The target is the DUF4406 domain-containing protein from Prevotella, and the binder is a nanobody (VHH); both are numbered sequentially along the chains shown.

Target: MNKRVYISLPITGRELEERRAYADKAAEKIREKSLDKEKIKTITPFEINEDPSLPYSQLMGKDIAALLECSAILLCKGWEKSKGCRLEKATADIYDLEILFEE

Starting binder: QVQLQESGGGLVQAGGSLRLSCAASGGTSSIYNMAWFRQAPGKAREFAAGITRLGIRTDYEDSVKGRFTISRDNAKNTMYLQMNSLKPEDTAVYYCAARLSKEFRGNYGPEQIDYWGKGTQVTVSS

Predicted starting complex, target first:
Amino acid sequence: MNKRVYISLPITGRELEERRAYADKAAEKIREKSLDKEKIKTITPFEINEDPSLPYSQLMGKDIAALLECSAILLCKGWEKSKGCRLEKATADIYDLEILFEE
Amino acid sequence: QVQLQESGGGLVQAGGSLRLSCAASGGTSSIYNMAWFRQAPGKAREFAAGITRLGIRTDYEDSVKGRFTISRDNAKNTMYLQMNSLKPEDTAVYYCAARLSKEFRGNYGPEQIDYWGKGTQVTVSS
Repeated sequence: MNKRVYISLPITGRELEERRAYADKAAEKIREKSLDKEKIKTITPFEINEDPSLPYSQLMGKDIAALLECSAILLCKGWEKSKGCRLEKATADIYDLEILFEE
Repeated sequence: QVQLQESGGGLVQAGGSLRLSCAASGGTSSIYNMAWFRQAPGKAREFAAGITRLGIRTDYEDSVKGRFTISRDNAKNTMYLQMNSLKPEDTAVYYCAARLSKEFRGNYGPEQIDYWGKGTQVTVSS
């Protein structure tokens, strides 16, 4: 059974293509460092929400739905000041996901 | 109440190998992260290796990287430490450690551990 890690990072108020690249790199790093890298999958908010023009409530709702299908969350640097990341961390804690932090 | 029991310690010549086991019992469903600590004579108890519940991430103290491998079998509620290329400096009491926290930040201090095993002696002779 493959394991899936949700990549949680600040996006609001930031340049989107830089954030997409950051998310992709963070996902690659966690797949590379996993003991079981053939079975580790990742998902980023940019893979979930291809249309960033949707209302924020719809984007966040889809992110939370995808997070609940994961077994772990990776909290990227800056998450403490991001409302979206804080909600995602709280969701992971409530639903007993593993909580990982970017190094 | 979680209980942790180590086994597999002993005397080994330098260059040799040992495999430690830590069997967990009691409320094991509450355990997320597990680790091995070690305490050399006259030194503080120090982090050696850690592993998340699902094994998605591990962490190792620098002096054991490449020689020690942590793993866990949740069906047996057992964590392992494979120790290869052992050196006299690896001589220590090895302790199994468990955390209830879902958070894995890598290297821990002993104050962050919720449950300890009794320890198993590893002695590496020249």

Every structure and binding outcome below was computed; nothing was measured.

## Variant 1: L54S + R57W + G106P

For the L54S + R57W + G106P variant, the predicted strength of binding grew relative to the starting design. In the start, the binder's L54 (CDR2) lay against the target's K3 and E98 and made backbone hydrogen bonds to both. S54 kept the one to E98 and added a side-chain hydrogen bond to the same residue. R57 (CDR2) had only a side-chain hydrogen bond to the backbone of F101, whereas W57 lay across V5, I30, I40, A72, E98 and L100. In CDR3, G106 had touched nothing lasting; P106 rested against the target's E102 and E103. The binder also shifted on the target, and Y32 lost its contacts with D96. A broad aromatic ring probably suits this largely nonpolar patch, but the three edits were not separated. All three were carried forward.

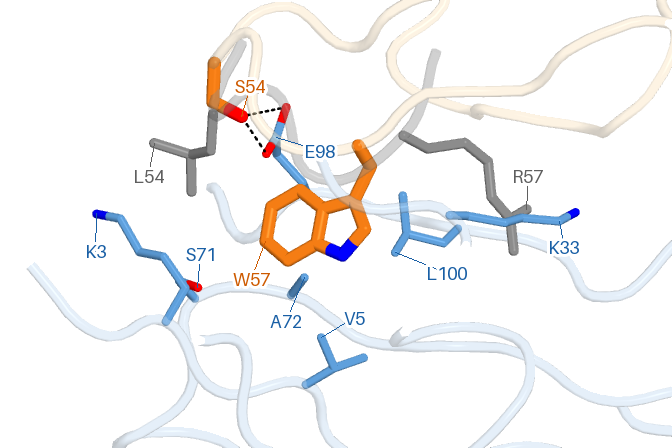
L54S and R57W in close-up, with the old side chains in gray, the new ones in orange and target residues including K3, V5, K33, A72, E98 and L100 in blue. The close-ups each come from a single predicted structure, whose polar contacts are dashed; the text counts only contacts that most of the models share.

## Variant 2: T58N + P106N

The complex between the target and the T58N + P106N variant was predicted to bind far less tightly than the current lead. T58 (CDR2) had paired with K33 through its backbone, hydrogen-bonded to K33's backbone through its side chain, and sat against L35. N58 kept little more than a graze of L35. At 106, asparagine swapped proline's contacts with the target's E102 and E103 for a hydrogen bond to E103, while neighboring F104 and R105 each lost a hydrogen bond. The lost bonds at K33 may explain part of the drop, though either edit could be responsible. The lead stayed as it was.

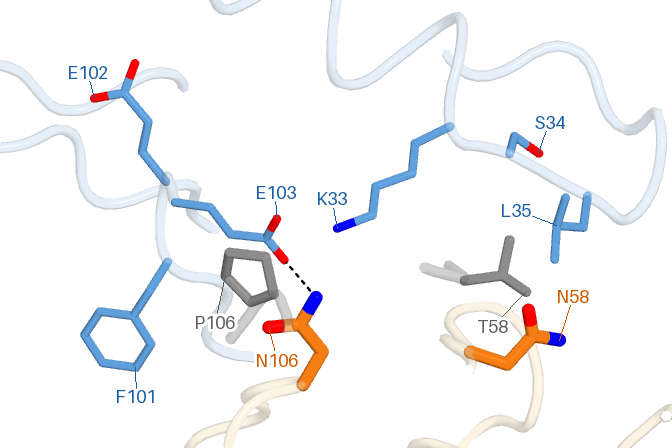
T58N and P106N beside the target's K33, S34, L35, F101, E102 and E103.

## Variant 3: D59E + F104N

In this binder, D59E + F104N reduced the predicted binding. E59 (CDR2) kept the salt bridge that D59 had made with the target's K33, and also lay against that lysine. N104 (CDR3) kept F104's backbone pairing with I99 and F101 and its contact with L100, and added a side-chain hydrogen bond to I99's backbone. On contacts alone this looked like a fair trade, so they don't explain the result. One possibility is that polar asparagine is a poorer neighbor for nonpolar L100 than phenylalanine. Neither edit was kept.

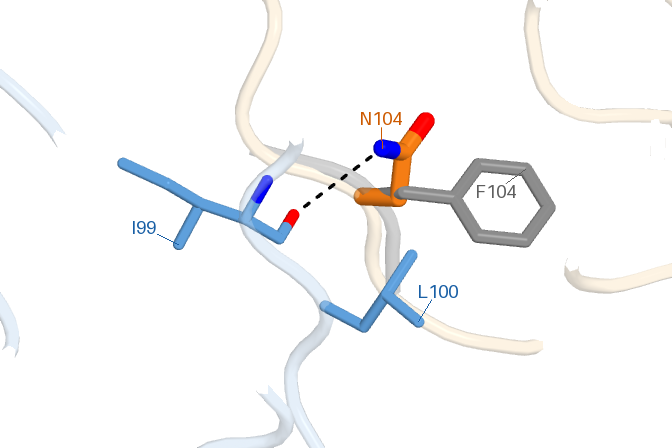
F104N beside the target's I99 and L100.

## Variant 4: T52A + F104L + R105V

For the T52A + F104L + R105V variant, the predicted strength of binding shrank by a wide margin. In the lead, T52 (CDR2) hydrogen-bonded to E98, F104 paired with the backbones of I99 and F101 and sat on L100, and R105 lay over F101 while bonding to the backbone of the target's E103. The model of the variant was too uncertain for its new contacts to be read. Alanine and valine cannot make the side-chain hydrogen bonds of the residues they replaced, which may have contributed, but the three effects can't be told apart. The lead was unchanged.

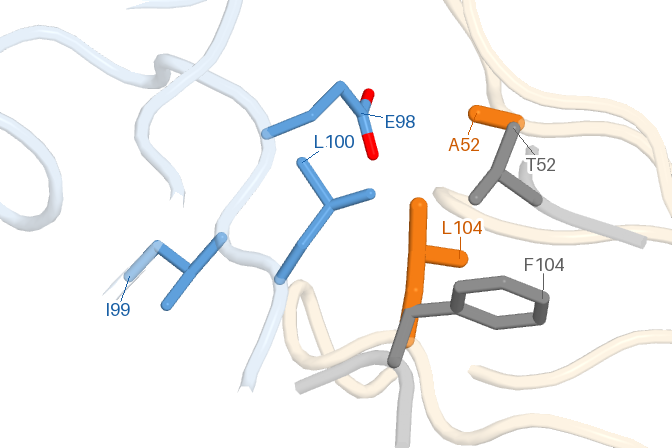
T52A and F104L beside the target's E98, I99 and L100.

## Variant 5: T52I + W57M

The complex between the target and the T52I + W57M variant was predicted to bind far less tightly than the current lead. I52 lay against E98 but lost threonine's hydrogen bond to it. M57 touched only L100, where W57 had reached six target residues. D59's salt bridge with K33 went too, although K102 and E103 gained contacts in CDR3. Methionine is nonpolar but lacks tryptophan's wide ring, which probably left much of the patch uncovered. Both edits were dropped.

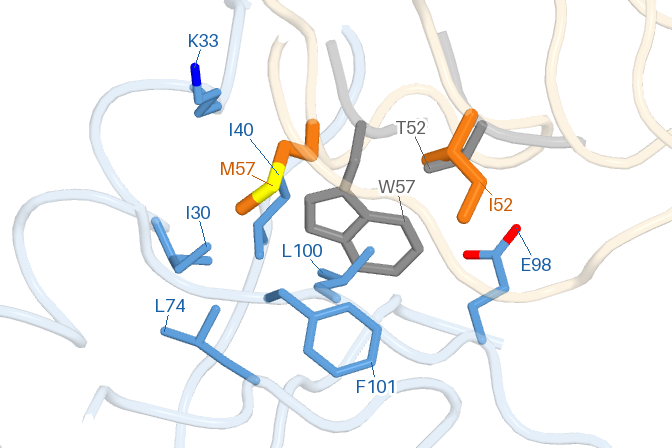
T52I and W57M near target residues including I30, K33, I40, E98 and L100.

## Variant 6: W57R + K102N

In this binder, W57R + K102N reduced the predicted binding. R57 gave up tryptophan's nonpolar contacts; it formed a salt bridge with the target's E103 but sat near K33, which carries the same charge. In CDR3, K102 had made salt bridges with D93 and D96. N102 replaced them with a side-chain hydrogen bond to L97's backbone, plus backbone pairing and packing with I99. The binder shifted again, so the contacts are hard to weigh one by one. A likely cost was placing a charge where the ring had covered nonpolar residues. The lead stood.

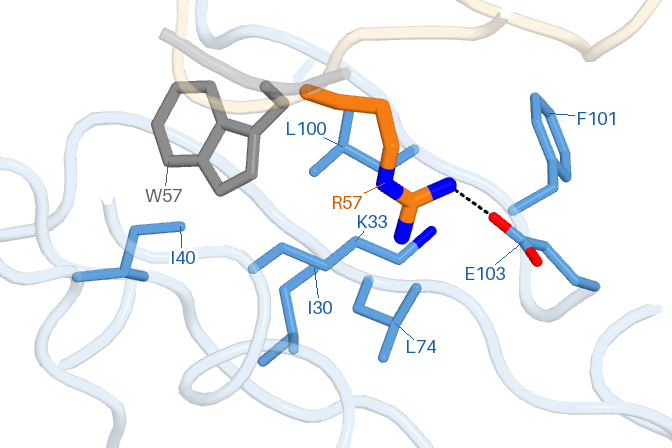
W57R near target residues including I30, K33, I40, L100 and E103.

## Variant 7: T58A + K102N

For the T58A + K102N variant, the predicted strength of binding grew. A58 lost threonine's hydrogen bonds with K33 and most of its contact with L35. N102 again exchanged the salt bridges to D93 and D96 for a hydrogen bond to L97's backbone and closer contact with I99. Meanwhile, Y32 (CDR1) gained side-chain hydrogen bonds to the backbones of D96, L97 and E98. T52's bond to E98 and D59's salt bridge with K33 were lost. The new polar contacts around 96 to 99 may have outweighed those losses, but the pair was not split. Both edits joined the lead.

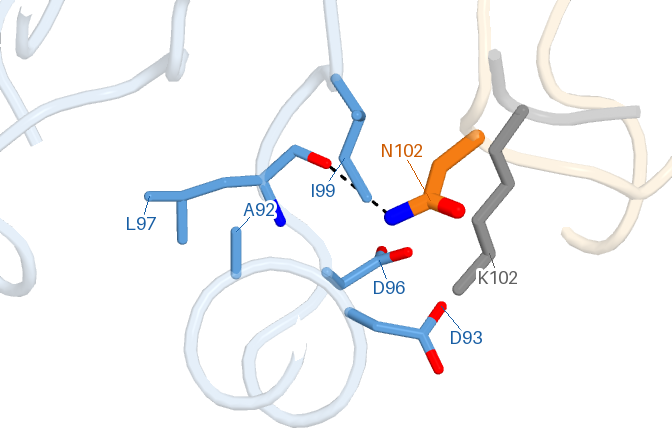
K102N beside the target's A92, D93, D96, L97 and I99.

## Variant 8: Y32N + N102W

The complex between the target and the Y32N + N102W variant was predicted to bind less tightly than the current lead. Y32 had hydrogen-bonded to three target backbones and lain against D96 and E98; N32 made no lasting contact. W102 spread over D96, L97 and E98, bonded to D96 and kept the backbone pairing with I99. R53 lost its salt bridge with D96, and the binder's E103 came close to D93, another negative charge. The tryptophan's added contact apparently did not make up for the lost tyrosine. The lead was kept.

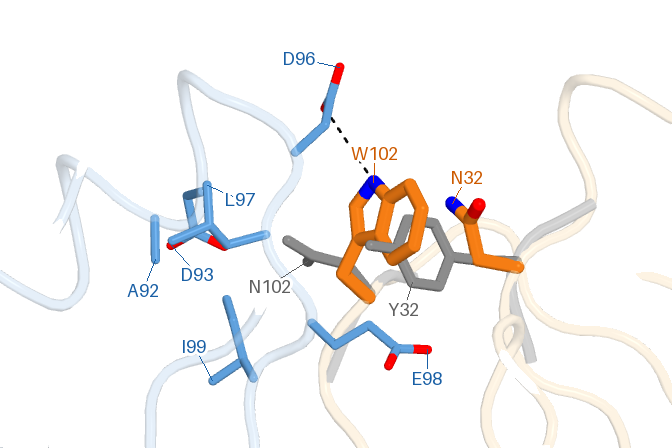
Y32N and N102W beside target residues including D93, D96, L97, E98 and I99.

## Variant 9: R99T + P106G

In this binder, R99T + P106G boosted the predicted binding. Both positions are in CDR3, and neither touched the target lastingly before or after the change; proline's earlier contacts at 106 had already gone from the lead. The contacts therefore don't explain the gain. An effect on the loop itself is conceivable but was not shown. Both edits were carried forward, which returned position 106 to its original glycine.

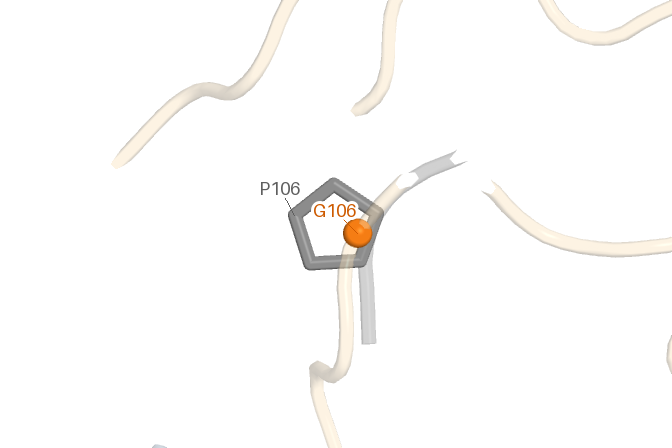
P106G, with no target residue close enough to be drawn.

## Variant 10: Y32R + W57S + F104R

For the Y32R + W57S + F104R variant, the predicted strength of binding shrank by a wide margin. R32 gained a salt bridge with D96 but lost tyrosine's three bonds to the target backbone. S57 touched only L100, where W57 had covered V5, I30, K33, S34, I40, A72 and L100. R104 kept its backbone bond to I99 but not the packing on L100. Small, polar serine probably cannot cover the patch that tryptophan fills, though all three edits may have hurt. The lead remained.

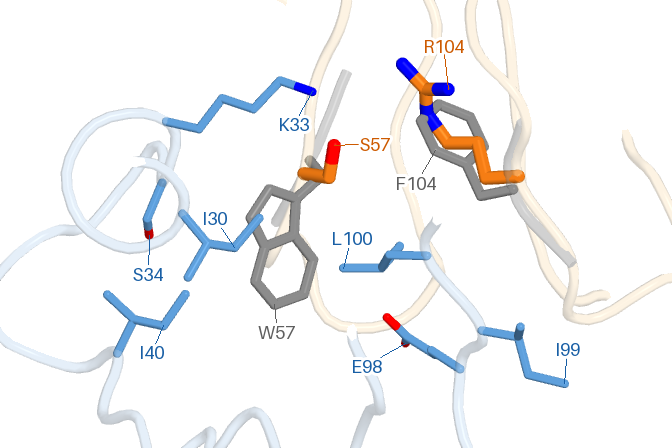
W57S and F104R near target residues including I30, K33, I40, I99 and L100.

## Variant 11: Y32H + F104I

The complex between the target and the Y32H + F104I variant was predicted to bind far less tightly than the current lead. H32 kept one hydrogen bond, to D96, in place of tyrosine's wider set. I104 kept both the backbone bond to I99 and the contact with L100, so nothing listed at 104 accounts for a loss. The poorer contacts at 32 are the more visible cause, but not a proven one. Neither edit was kept.

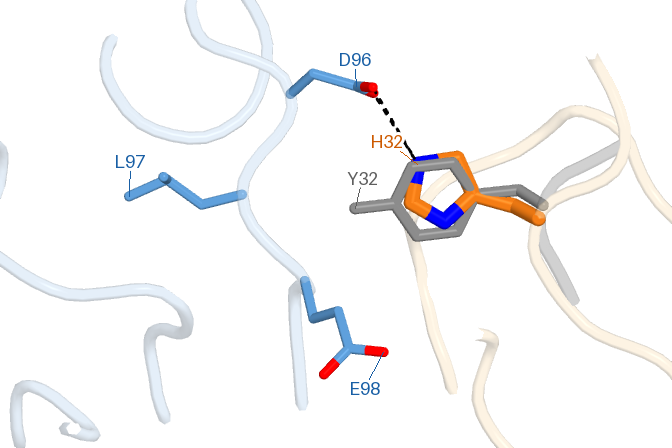
Y32H beside the target's D96, L97 and E98.

## Variant 12: Y32K + N102K

In this binder, Y32K + N102K greatly reduced the predicted binding. K32 only grazed D96, despite the opposite charges. K102, the original residue, regained salt bridges with D93 and D96 and still paired with I99's backbone. Those charge pairs evidently did not offset whatever was lost, perhaps chiefly tyrosine's bonds to the target backbone. The lead was unchanged.

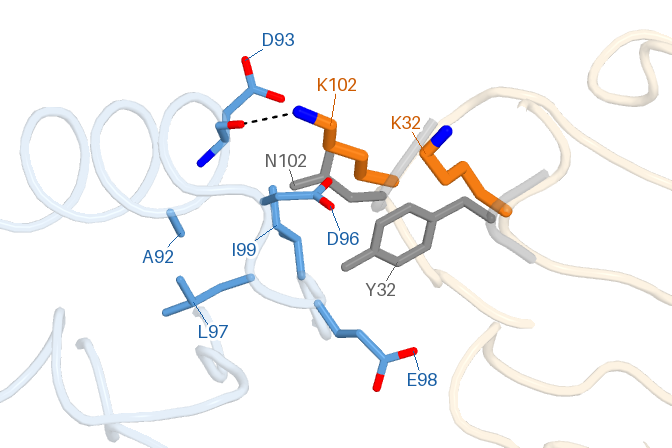
Y32K and N102K beside target residues including D93, D96, L97, E98 and I99.

## Variant 13: Y32T + T52K

For the Y32T + T52K variant, the predicted strength of binding shrank by a wide margin. T32 made no stable contact with the target. K52 gained a side-chain hydrogen bond to I99's backbone and lay against L100, where T52 had done little, and D59 regained its salt bridge with K33. R53's salt bridge with D96 was lost. Threonine has a hydroxyl, as tyrosine does, but is much smaller and has no ring, so it may simply not reach. Both edits were dropped.

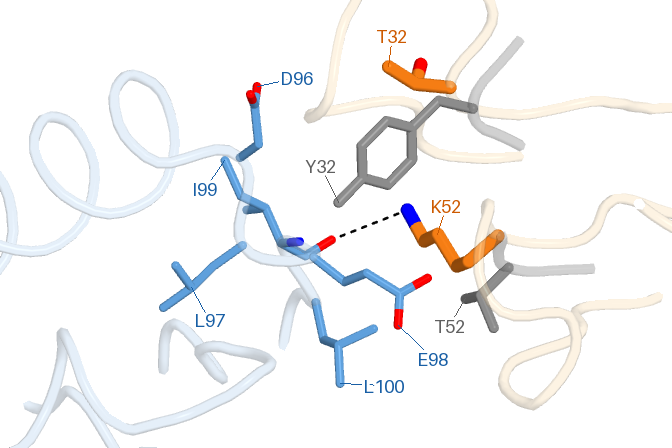
Y32T and T52K beside the target's D96, L97, E98, I99 and L100.

## Variant 14: Y32V + R105S

The complex between the target and the Y32V + R105S variant was predicted to bind less tightly than the current lead. V32 made no lasting contact, and S105 only brushed F101, which R105 had lain against. R53 also lost its salt bridge with D96, while N102 gained a hydrogen bond to A92's backbone. Valine's side chain cannot hydrogen-bond, which fits the loss at 32, but the share due to R105S is unknown. The lead stood.

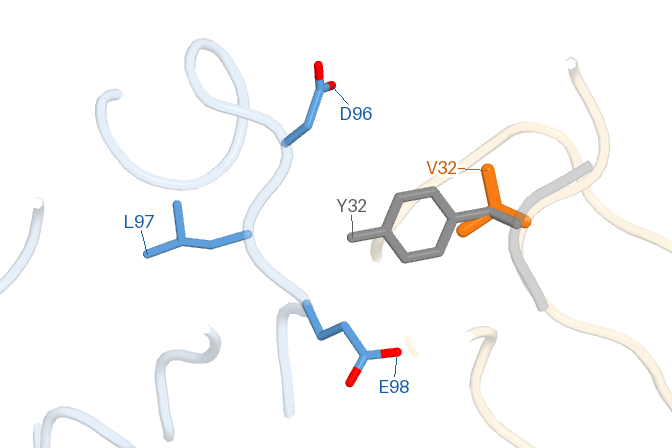
Y32V beside the target's D96, L97 and E98.

## Variant 15: T52V + G55K + F104Y

In this binder, T52V + G55K + F104Y greatly reduced the predicted binding. V52 and K55 (both CDR2) made only weak contacts, much like the residues they replaced. Y104 kept the backbone bond to I99 but lost the packing on L100. Y32 lost two of its backbone-directed bonds, and R53 its salt bridge with D96. Tyrosine's extra hydroxyl may sit poorly beside L100, but the three edits can't be separated. The lead was kept.

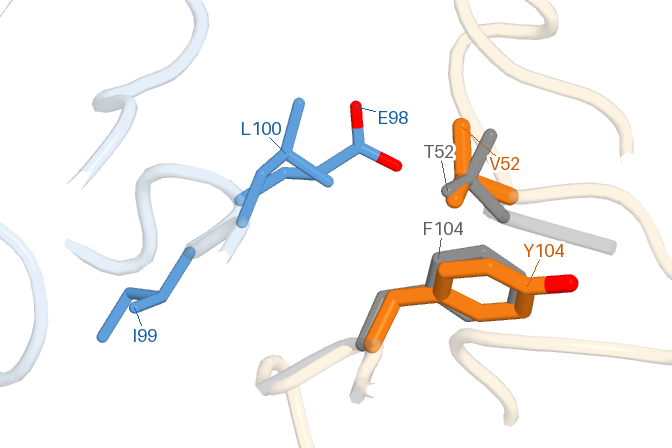
T52V and F104Y beside the target's E98, I99 and L100.

## Variant 16: Y32L + F104L

For the Y32L + F104L variant, the predicted strength of binding shrank by a wide margin. L32 made no steady contact, and as a nonpolar residue it could not replace tyrosine's hydrogen bonds. L104 kept the backbone bond to I99 and the packing on L100. The visible loss was thus mostly at 32, though a cost at 104 can't be excluded. The lead stayed the same.

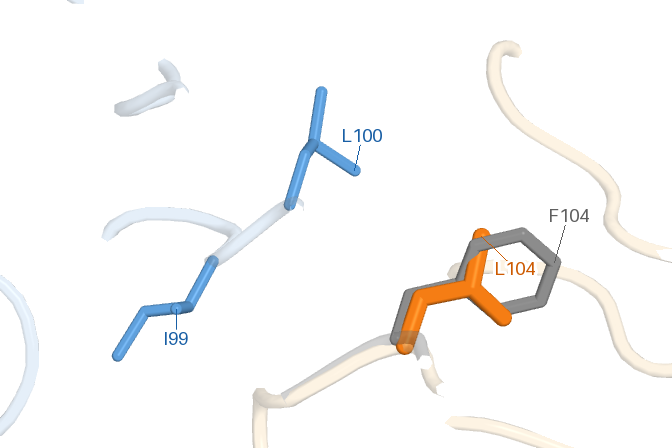
F104L beside the target's I99 and L100.

## Variant 17: F104L + R105K

The complex between the target and the F104L + R105K variant was predicted to bind far less tightly than the current lead. L104 again kept its contacts with I99 and L100, and K105 still lay against F101. The only listed loss was W57's hydrogen bond to I30's backbone. That seems too little to explain so large a drop, so the cause remains open. Neither edit was kept.

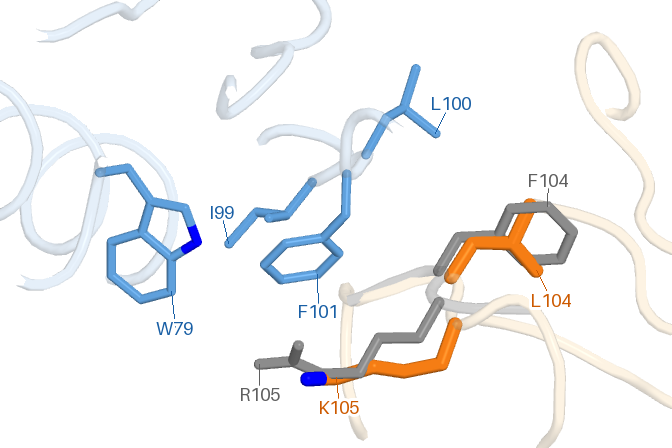
F104L and R105K beside the target's W79, I99, L100 and F101.

## Best design

The best design was the lead set by R99T + P106G. It differs from the start by L54S, R57W, T58A, R99T and K102N, and was predicted to bind far more tightly.

Final binder: QVQLQESGGGLVQAGGSLRLSCAASGGTSSIYNMAWFRQAPGKAREFAAGITRSGIWADYEDSVKGRFTISRDNAKNTMYLQMNSLKPEDTAVYYCAATLSNEFRGNYGPEQIDYWGKGTQVTVSS

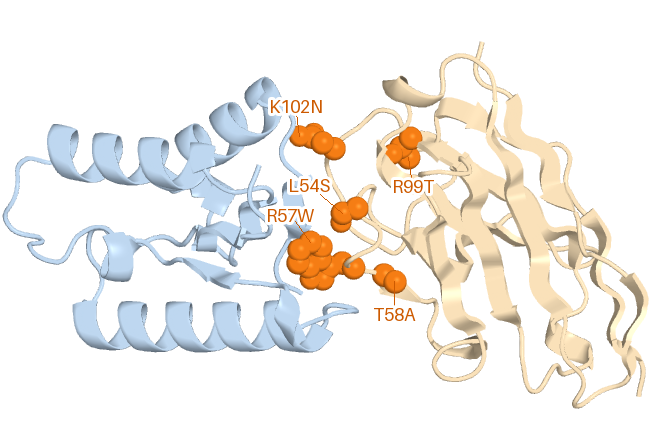
The whole final complex, with the target in pale blue, the binder in pale orange and the side chains that differ from the start as orange spheres.

## What this target wants from a binder

The predictions favor a large aromatic residue at 57, where tryptophan covers V5, I30, I40, A72 and L100. Arginine, methionine and serine all fared worse there, though always alongside other edits.

They also favor tyrosine at 32, whose side chain bonds to the backbones of D96, L97 and E98. Seven replacements, whether charged, polar or nonpolar, all came in weaker combinations.

At 102, asparagine looks better than lysine or tryptophan: reaching L97's backbone and I99 seems worth more than salt bridges to D93 and D96. That lesson is tentative, because its partners changed too. Serine at 54 and alanine at 58 likewise arrived only within improved combinations.

Phenylalanine at 104 is best left alone. Asparagine, leucine, isoleucine, arginine and tyrosine all appeared in weaker variants, even when the contacts with I99 and L100 survived. Changes at T52 and R105 also never helped, but none was tested alone. Position 106 needs no target contact, and glycine serves well.

Above all, the predictions advise against trading W57's nonpolar cover or Y32's hydrogen bonds for a single new charge pair.